The target was a fasciclin domain-containing protein from Polaromonas sp.

Target sequence: MLNRRFLIIVTALTALAGCATPSNPVSVADAIAAKPQLSTLSSLLAKSGLADSLKESGPFTVFAPSNEAFAKVPAKIMEGLTSDPAKLKAVLSYHVIAGKLMAADIKNGNSKTVNGASIALAKAGDFVTVEEALVQTPDIRAGNGVVHIVDSVLLPPASR

Starting nanobody: QVQLQESGGGLVQPGGSLRLSCAASGTTFSRSLMGWYRQAPGKERELVASIFGLGTTIYAESVEGRFTISRDNVKNTLYLQMNSLKPEDTAMYYCRDARTNSWGQGTQVTVSS

Here is the predicted structure of the unmutated complex.
Amino acid sequence: MLNRRFLIIVTALTALAGCATPSNPVSVADAIAAKPQLSTLSSLLAKSGLADSLKESGPFTVFAPSNEAFAKVPAKIMEGLTSDPAKLKAVLSYHVIAGKLMAADIKNGNSKTVNGASIALAKAGDFVTVEEALVQTPDIRAGNGVVHIVDSVLLPPASR
Amino acid sequence: QVQLQESGGGLVQPGGSLRLSCAASGTTFSRSLMGWYRQAPGKERELVASIFGLGTTIYAESVEGRFTISRDNVKNTLYLQMNSLKPEDTAMYYCRDARTNSWGQGTQVTVSS
């Protein structure tokens, strides 16, 4: 009776010692791929070839539209993006800044994207906006940058 | 920390070709997102083309099909082959290393008839 209780305690301590702490994803591409709510973006990044590019050393900031954000895009526009690889890359690269911008570091003004077009960033208290999109989940860290989940797809001026 | 130097600009007639070069020193070139930008008088600086470390390219719509960006990671050199040049391509052309946010001094391209 008493020996079985001590054996259980020792076994439990051994199991706890085997647990590993999770670490941040290696890249912003990995961070996006790990989130079910970003599965549409992850698929489009893979289709465009940008997923592998976003695994490079960076640093990168990605404004990642949720699946709900993509669901608001008219079907004709989505069809146009998915049928034209150059247009898909242009739209997806508009969501990427070459640099690391945590929400606390965001200031009102324009920043250049990897697309080359600028995006308007604004901050009011804890609210951050990117063009017309609201940042819903800021500061998802990765080894090569940061991801901010946004509630709308960003369309560059040339694609409007 | 990174030093970038452009060359290969000049005066050319419409329909002509030029090849720009950007020599990079002081860092690991092969891991950097590199790009060519241009600025015409009275206009904002705009992206012409960029290339990721693994070779994925992005082009401005106005130059797609006419310009080709490439890199030589052994020589630490970025290139822009410009074909079918138009007067609208007249600008100062700049090389950029996005990892360090470093810019070259620029090389002038003038396309005139």

Nothing here was measured at the bench: every structure and every effect on binding is a computed prediction.

## Design 1: Phe52Tyr

Let's begin in the binder's CDR2 with Phe52Tyr, numbering straight along each chain. Phe52 sat against the target's Leu50, Ser53, Glu56, Phe60 and Val114. In this binder, the mutation was predicted to reduce binding sharply. The variant could not be placed reliably on the target, so we can only infer that this largely nonpolar pocket had little tolerance for an added hydroxyl. Phenylalanine stayed.

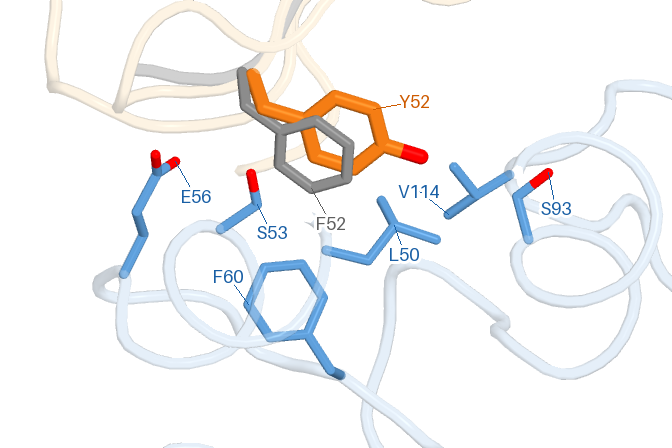
Phe52Tyr is laid onto the earlier pose, with the old side chain gray, the new one orange, and target residues including Leu50, Phe60 and Val114 blue. These views use one predicted model apiece and draw its polar contacts as dashes; the text goes by what most predictions agree on, which may be fewer bonds.

## Design 2: Thr57Phe

Further along CDR2 came Thr57Phe, at a residue whose backbone hydrogen-bonded to the target's Lys89. As a result of this mutation, much of the predicted affinity was lost. No dependable pose emerged. Although the bond came from the backbone, the threonine side chain may have helped hold that backbone in position, and it was kept.

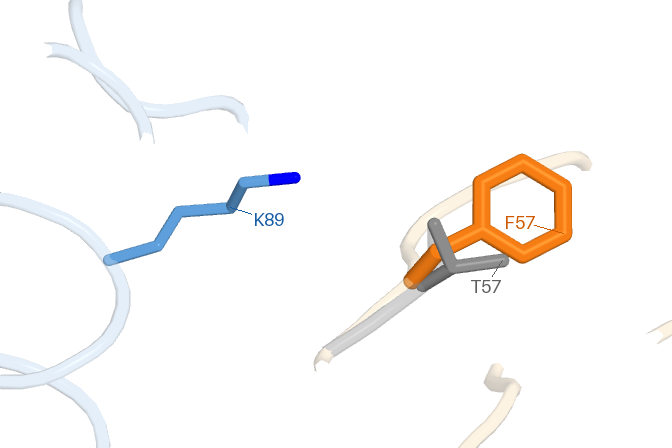
Thr57Phe is overlaid on the earlier pose beside target Lys89.

## Design 3: Arg31Tyr/Arg99Lys

Arg31Tyr/Arg99Lys changed two loops at once. In CDR1, Arg31 made a backbone hydrogen bond to target Ser57, while in CDR3, Arg99 only grazed target Ser57, Gly58 and Pro59. Applied to the best design so far, still the starting nanobody, the pair disfavored predicted binding and was dropped. The new contacts were uncertain, and we cannot divide the blame between the mutations.

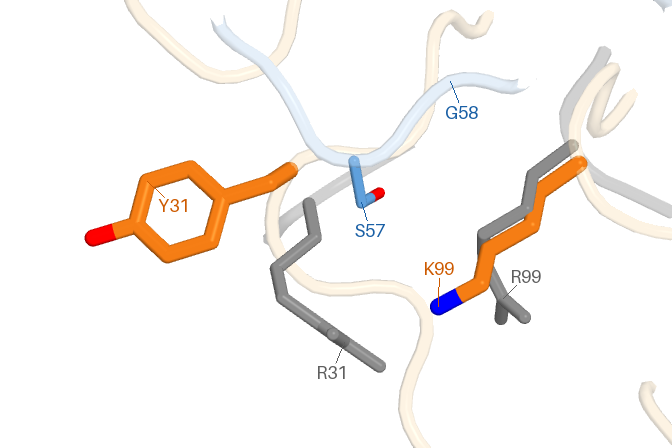
Arg31Tyr/Arg99Lys is shown with target Ser57 and Gly58.

## Design 4: Thr56Asn/Arg99Glu

Next came Thr56Asn/Arg99Glu. Thr56, in CDR2, hydrogen-bonded to target Ser53, and Arg99 brushed the target loop from Ser57 to Pro59. The predicted affinity conferred by the pair exceeded that of the starting nanobody, making this the best design so far.

Asn56 kept the bond to Ser53 and also reached target Lys89, while Glu99 hydrogen-bonded to target Ser57. An asparagine amide can both donate and accept hydrogen bonds, which plausibly suited it to bridging a serine and a lysine. But the mutations arrived together, so neither can claim the credit alone. Both were carried forward.

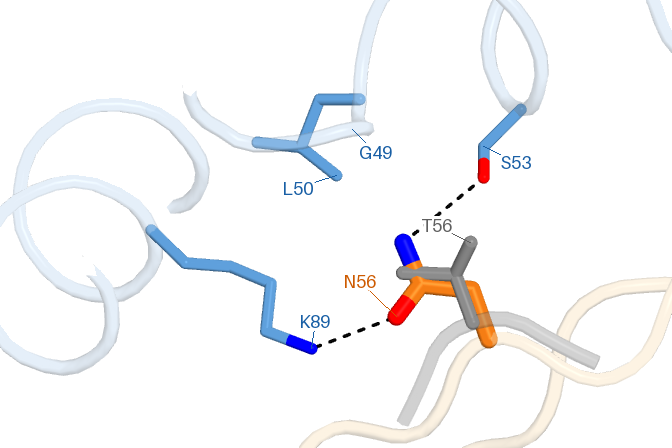
Thr56Asn is shown among target Gly49, Leu50, Ser53 and Lys89.

## Design 5: Leu33Gln

Now to CDR1 and Leu33Gln, where the leucine lightly touched target Ala98 and Val114. With this mutation made, binding was expected to be far poorer. The model gave no trustworthy contacts, but a polar amide may have been a bad match for those nonpolar neighbors. Leucine remained.

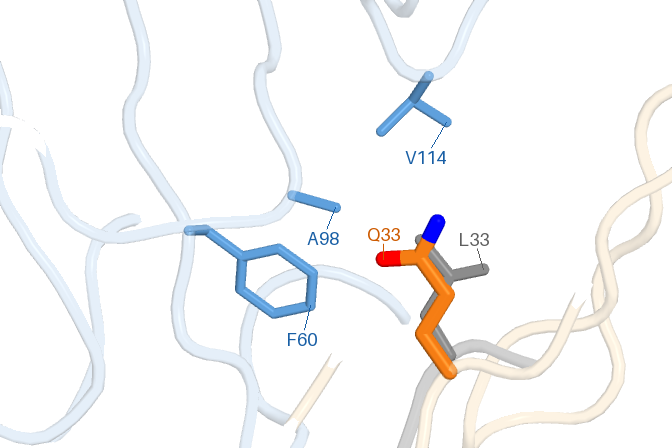
Leu33Gln is laid onto the earlier pose near target Phe60, Ala98 and Val114.

## Design 6: Phe52Tyr

Phe52Tyr came up again, now alongside Asn56 and Glu99. The phenylalanine still lay among target Leu50, Ser53, Glu56, Phe60 and Val114. In this binder too, tyrosine greatly reduced predicted binding and was discarded. The pose was again unresolved, and the mutations elsewhere had apparently made the hydroxyl no more welcome.

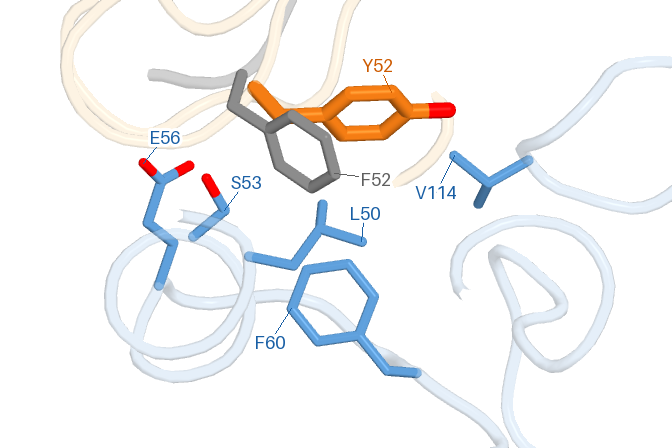
Phe52Tyr is overlaid on the earlier pose among target Leu50, Ser53, Glu56, Phe60 and Val114.

## Design 7: Arg31Met

Arg31Met replaced a CDR1 arginine that by now only skimmed target Glu56 and Ser57. As a result, computed affinity fell steeply, and arginine was retained. There was no reliable pose to inspect, and such faint contacts do not explain so large a loss. Attraction between the arginine and the acidic Glu56 is one possibility.

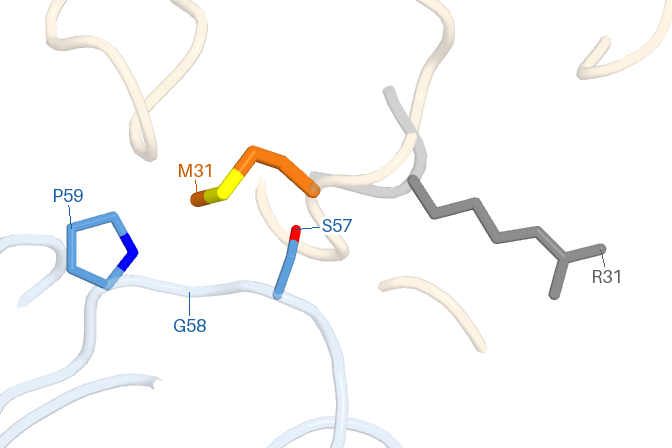
Arg31Met is shown beside target Ser57, Gly58 and Pro59.

## Design 8: Arg31Lys/Leu33Ala

Arg31Lys/Leu33Ala altered both of those CDR1 positions, Arg31 at the fringe of target Glu56 and Ser57, and Leu33 just reaching target Ala98 and Val114. Applied to the best design so far, the pair strongly disfavored modelled binding and was set aside. Its placement was uncertain. Keeping a positive charge at 31 was not enough here, although the shortened side chain at 33 could equally have been responsible.

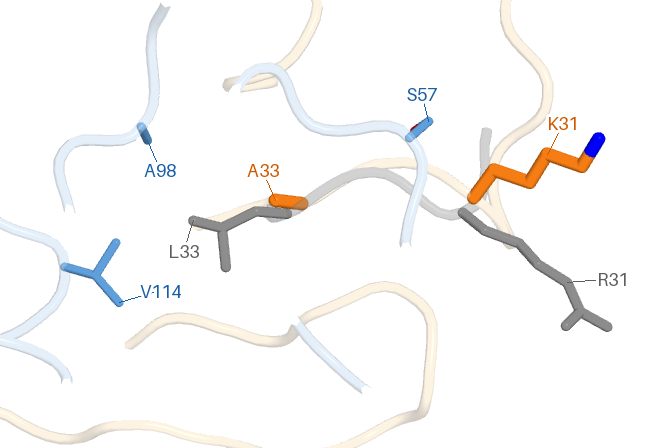
Arg31Lys/Leu33Ala is laid onto the earlier pose with target Ser57, Ala98 and Val114.

## Design 9: Thr57Trp

Back in CDR2, Thr57Trp put the largest side chain on the residue whose backbone bonded to target Lys89. The predicted affinity trailed that of the best design so far by a wide margin, so threonine stayed. No clear binding arrangement appeared. Perhaps an indole could not support the local conformation as threonine did.

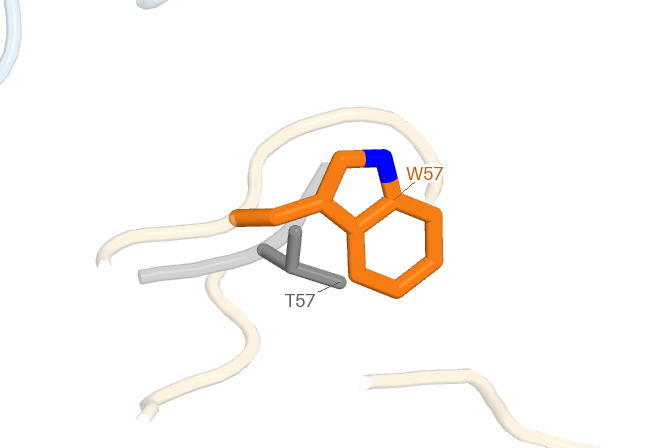
Thr57Trp is shown with no target residue close enough to be drawn.

## Design 10: Ser30Thr

Ser30Thr added a methyl group to a CDR1 residue that had no consistent contact with the target. With this mutation made, binding was predicted to be comparable. Threonine found no lasting partner either, which probably explains why it mattered so little. It was not carried forward.

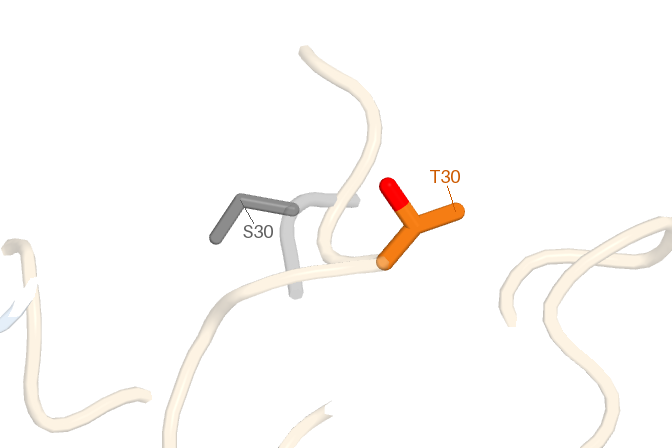
Ser30Thr is shown with the old binder laid onto the new pose and no target residue near enough to draw.

## Design 11: Phe52Asn

Phe52Asn put a small amide in place of the ring nestled against target Leu50, Phe60, Val114 and their neighbors. In this binder, the mutation cut predicted binding severely and was not kept. The complex was poorly defined. Asparagine was presumably too short to fill the pocket and too polar to suit its lining.

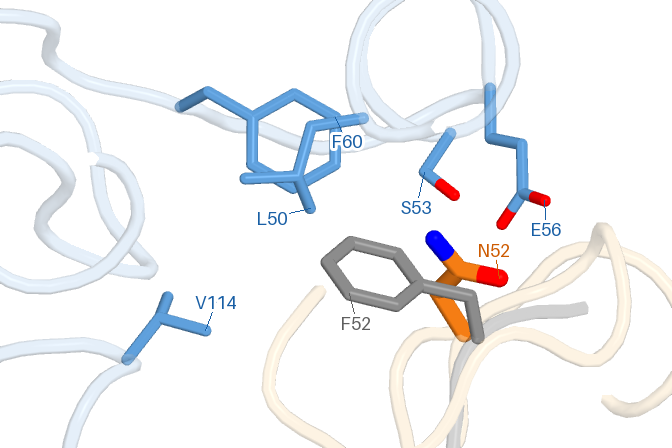
Phe52Asn is laid onto the earlier pose among target Leu50, Ser53, Glu56, Phe60 and Val114.

## Design 12: Thr57Ile

Thr57Ile preserved threonine's branched shape at the backbone contact with target Lys89, but exchanged its hydroxyl for an ethyl group. As a result, a great deal of modelled affinity was lost, and the mutation was dropped. Without a credible pose, the reason remains a guess: branching alone seemed insufficient, so threonine's hydroxyl or compact size may have mattered.

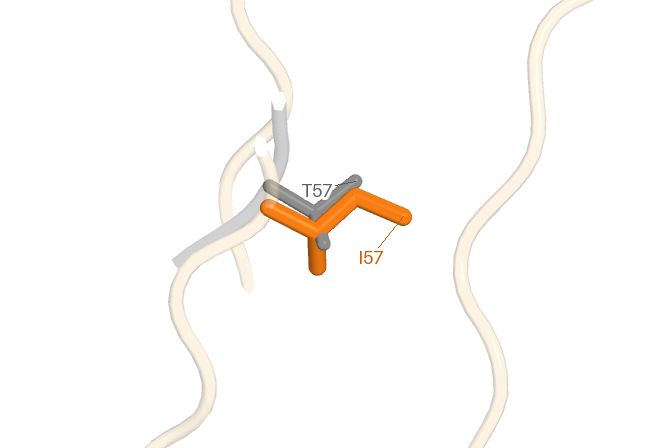
Thr57Ile is shown with no target residue within drawing range.

## Design 13: Phe52Ile

Phe52Ile offered a different hydrophobic side chain to the pocket around target Leu50, Phe60 and Val114. Applied to the best design so far, it was predicted to disfavor binding heavily. The new contacts could not be established, but the result suggests that the pocket needed the size and flat shape of the ring as well as its greasiness. Phe52 was retained.

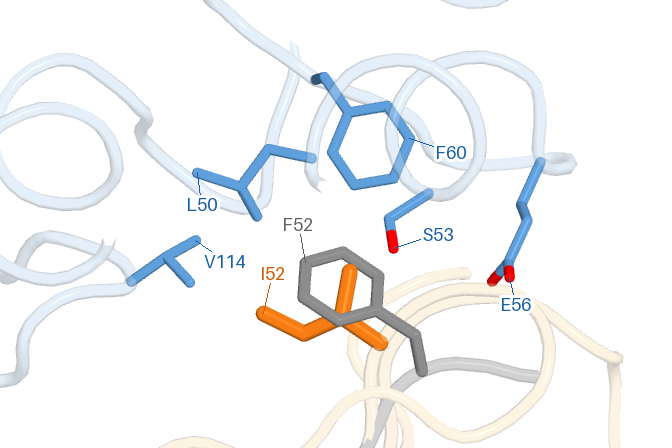
Phe52Ile is overlaid on the earlier pose with target Leu50, Ser53, Glu56, Phe60 and Val114.

## Design 14: Ile58Asp

Ile58Asp changed a CDR2 residue that rested against target Lys89, Val114 and Asn115. The computed affinity conferred by aspartate fell far short of that of the best design so far, and isoleucine stayed. You might have expected a salt bridge to Lys89, but no convincing pose supported one. Losing nonpolar packing and partly burying a charge probably outweighed any attraction.

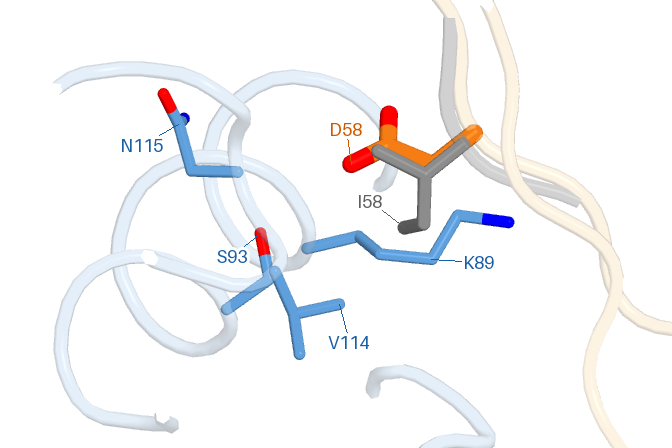
Ile58Asp is laid onto the earlier pose near target Lys89, Ser93, Val114 and Asn115.

## Design 15: Glu99Phe

In CDR3, Glu99Phe replaced the glutamate that hydrogen-bonded to target Ser57. With this mutation made, binding was predicted to be far better, and this became the best design so far.

Phe99 gave up the hydrogen bond and settled against target Gly58, Pro59, Phe60 and Ala98. These residues offer a largely nonpolar surface, which probably suited an aromatic ring better than a charged side chain. The binder's framework contacts shifted too: Arg45 lost its backbone hydrogen bond to target Lys112, while Tyr37, together with Arg96 of CDR3, now pressed against that lysine. Some of the gain may have come from this rearrangement.

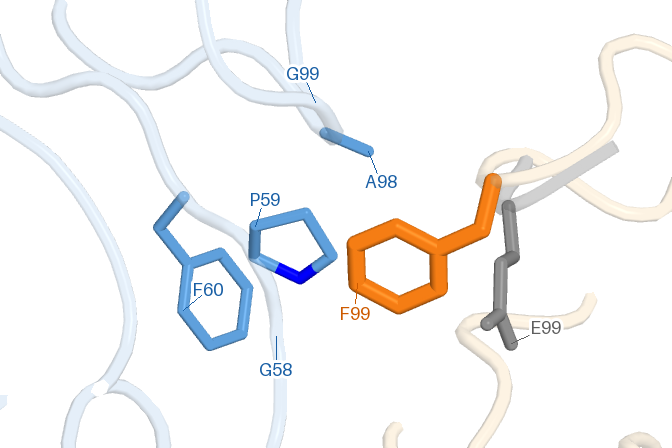
Glu99Phe is shown with the old binder laid onto the new pose, beside target Gly58, Pro59, Phe60, Ala98 and Gly99.

## Design 16: Phe52Thr

With Phe99 in place, Phe52Thr removed the CDR2 ring that still met target Leu50, Ser53, Glu56, Phe60 and Val114. In this binder, the mutation drastically reduced predicted binding and was rejected. No firm pose was found. Threonine likely left much of the pocket empty, and the ring in CDR3 apparently could not compensate.

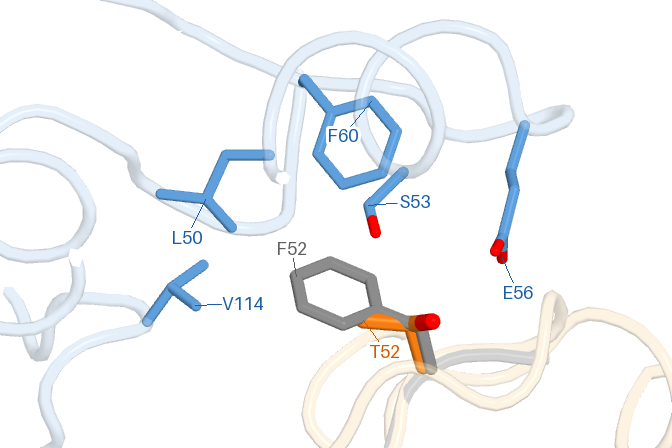
Phe52Thr is laid onto the earlier pose among target Leu50, Ser53, Glu56, Phe60 and Val114.

## Design 17: Leu54Val/Thr57Asp

Both mutations in Leu54Val/Thr57Asp fell within CDR2. Leu54 leaned on target Glu56 and bonded to it through the backbone, while Thr57 made its backbone bond to target Lys89. As a result of the pair, predicted affinity dropped a long way, and neither was kept. The binding geometry was unclear. The earlier losses at 57 make aspartate a suspect, but valine was never tested alone.

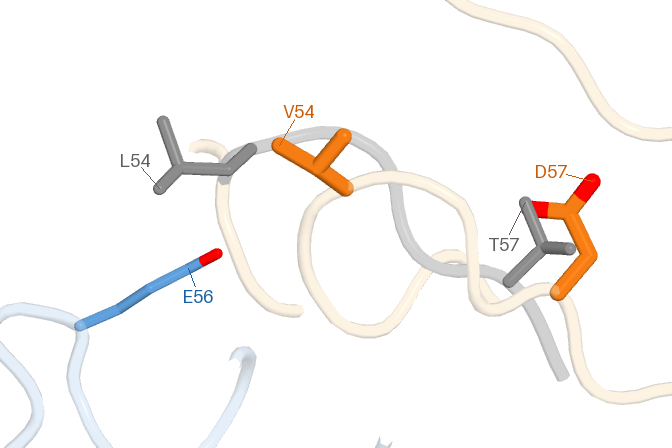
Leu54Val/Thr57Asp is shown with target Glu56.

## Design 18: Leu54Arg

Leu54Arg placed a positive charge on the CDR2 residue that lay against target Glu56 and made a backbone hydrogen bond to it. Applied to the best design so far, the mutation favored predicted binding and was adopted.

Arg54 kept the same bond and the same packing partner, so the contacts alone do not explain the gain. Its long side chain may have preserved the packing while adding attraction to the glutamate, although no salt bridge was identified.

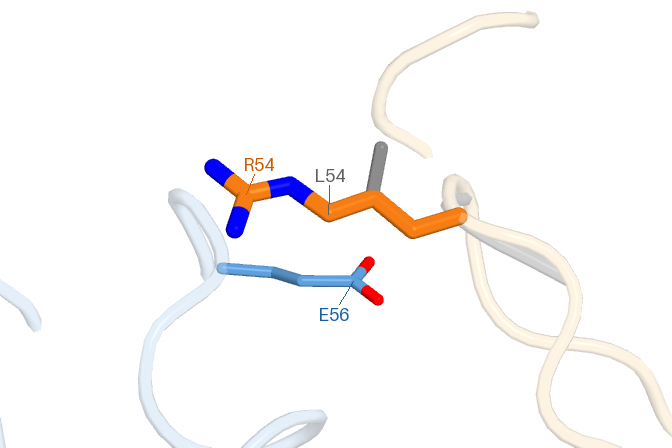
Leu54Arg is shown beside target Glu56.

## The design to take away

The best design overall was design 18, which differed from the start by Leu54Arg/Thr56Asn/Arg99Phe. It was predicted to bind far better than the starting nanobody, and its interface was modelled with confidence.

Final sequence: QVQLQESGGGLVQPGGSLRLSCAASGTTFSRSLMGWYRQAPGKERELVASIFGRGNTIYAESVEGRFTISRDNVKNTLYLQMNSLKPEDTAMYYCRDAFTNSWGQGTQVTVSS

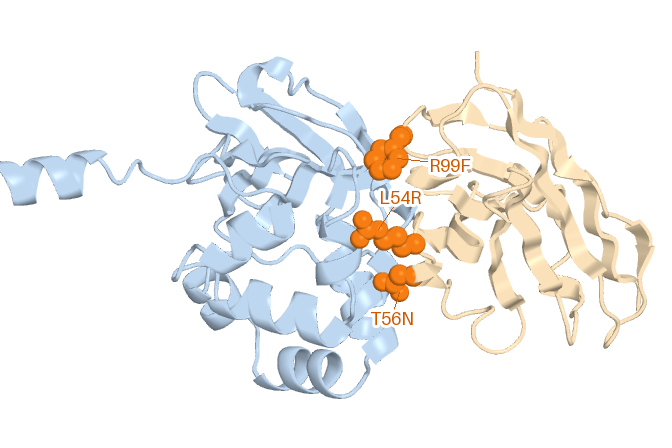
The whole final complex is shown with the target pale blue, the binder pale orange, and the side chains from Leu54Arg/Thr56Asn/Arg99Phe as orange spheres.

So what did this target want from a binder? Above all, the predictions favored phenylalanine at binder position 52, against target Leu50, Phe60 and Val114, and again at 99, against target Gly58, Pro59, Phe60 and Ala98. They also favored arginine at 54, beside target Glu56. Asparagine at 56 bonded to target Ser53, Lys89 and the backbone of Gly49, though its contribution was never isolated.

Around these, the binder's Gly53, Arg54 and Thr57 supplied backbone hydrogen bonds. Its nonpolar Leu33, Leu47 and Ile58 met target Val114, Gly116 and Lys89 respectively, while its Tyr37 and Arg96 lay against target Lys112.

The predictions argued against replacing the binder's Phe52, even with tyrosine, against larger hydrophobic residues at 57, and against a polar residue at 33 or an acid at 58. They also favored keeping Arg31, a reminder that a residue with little visible contact may still be costly to change.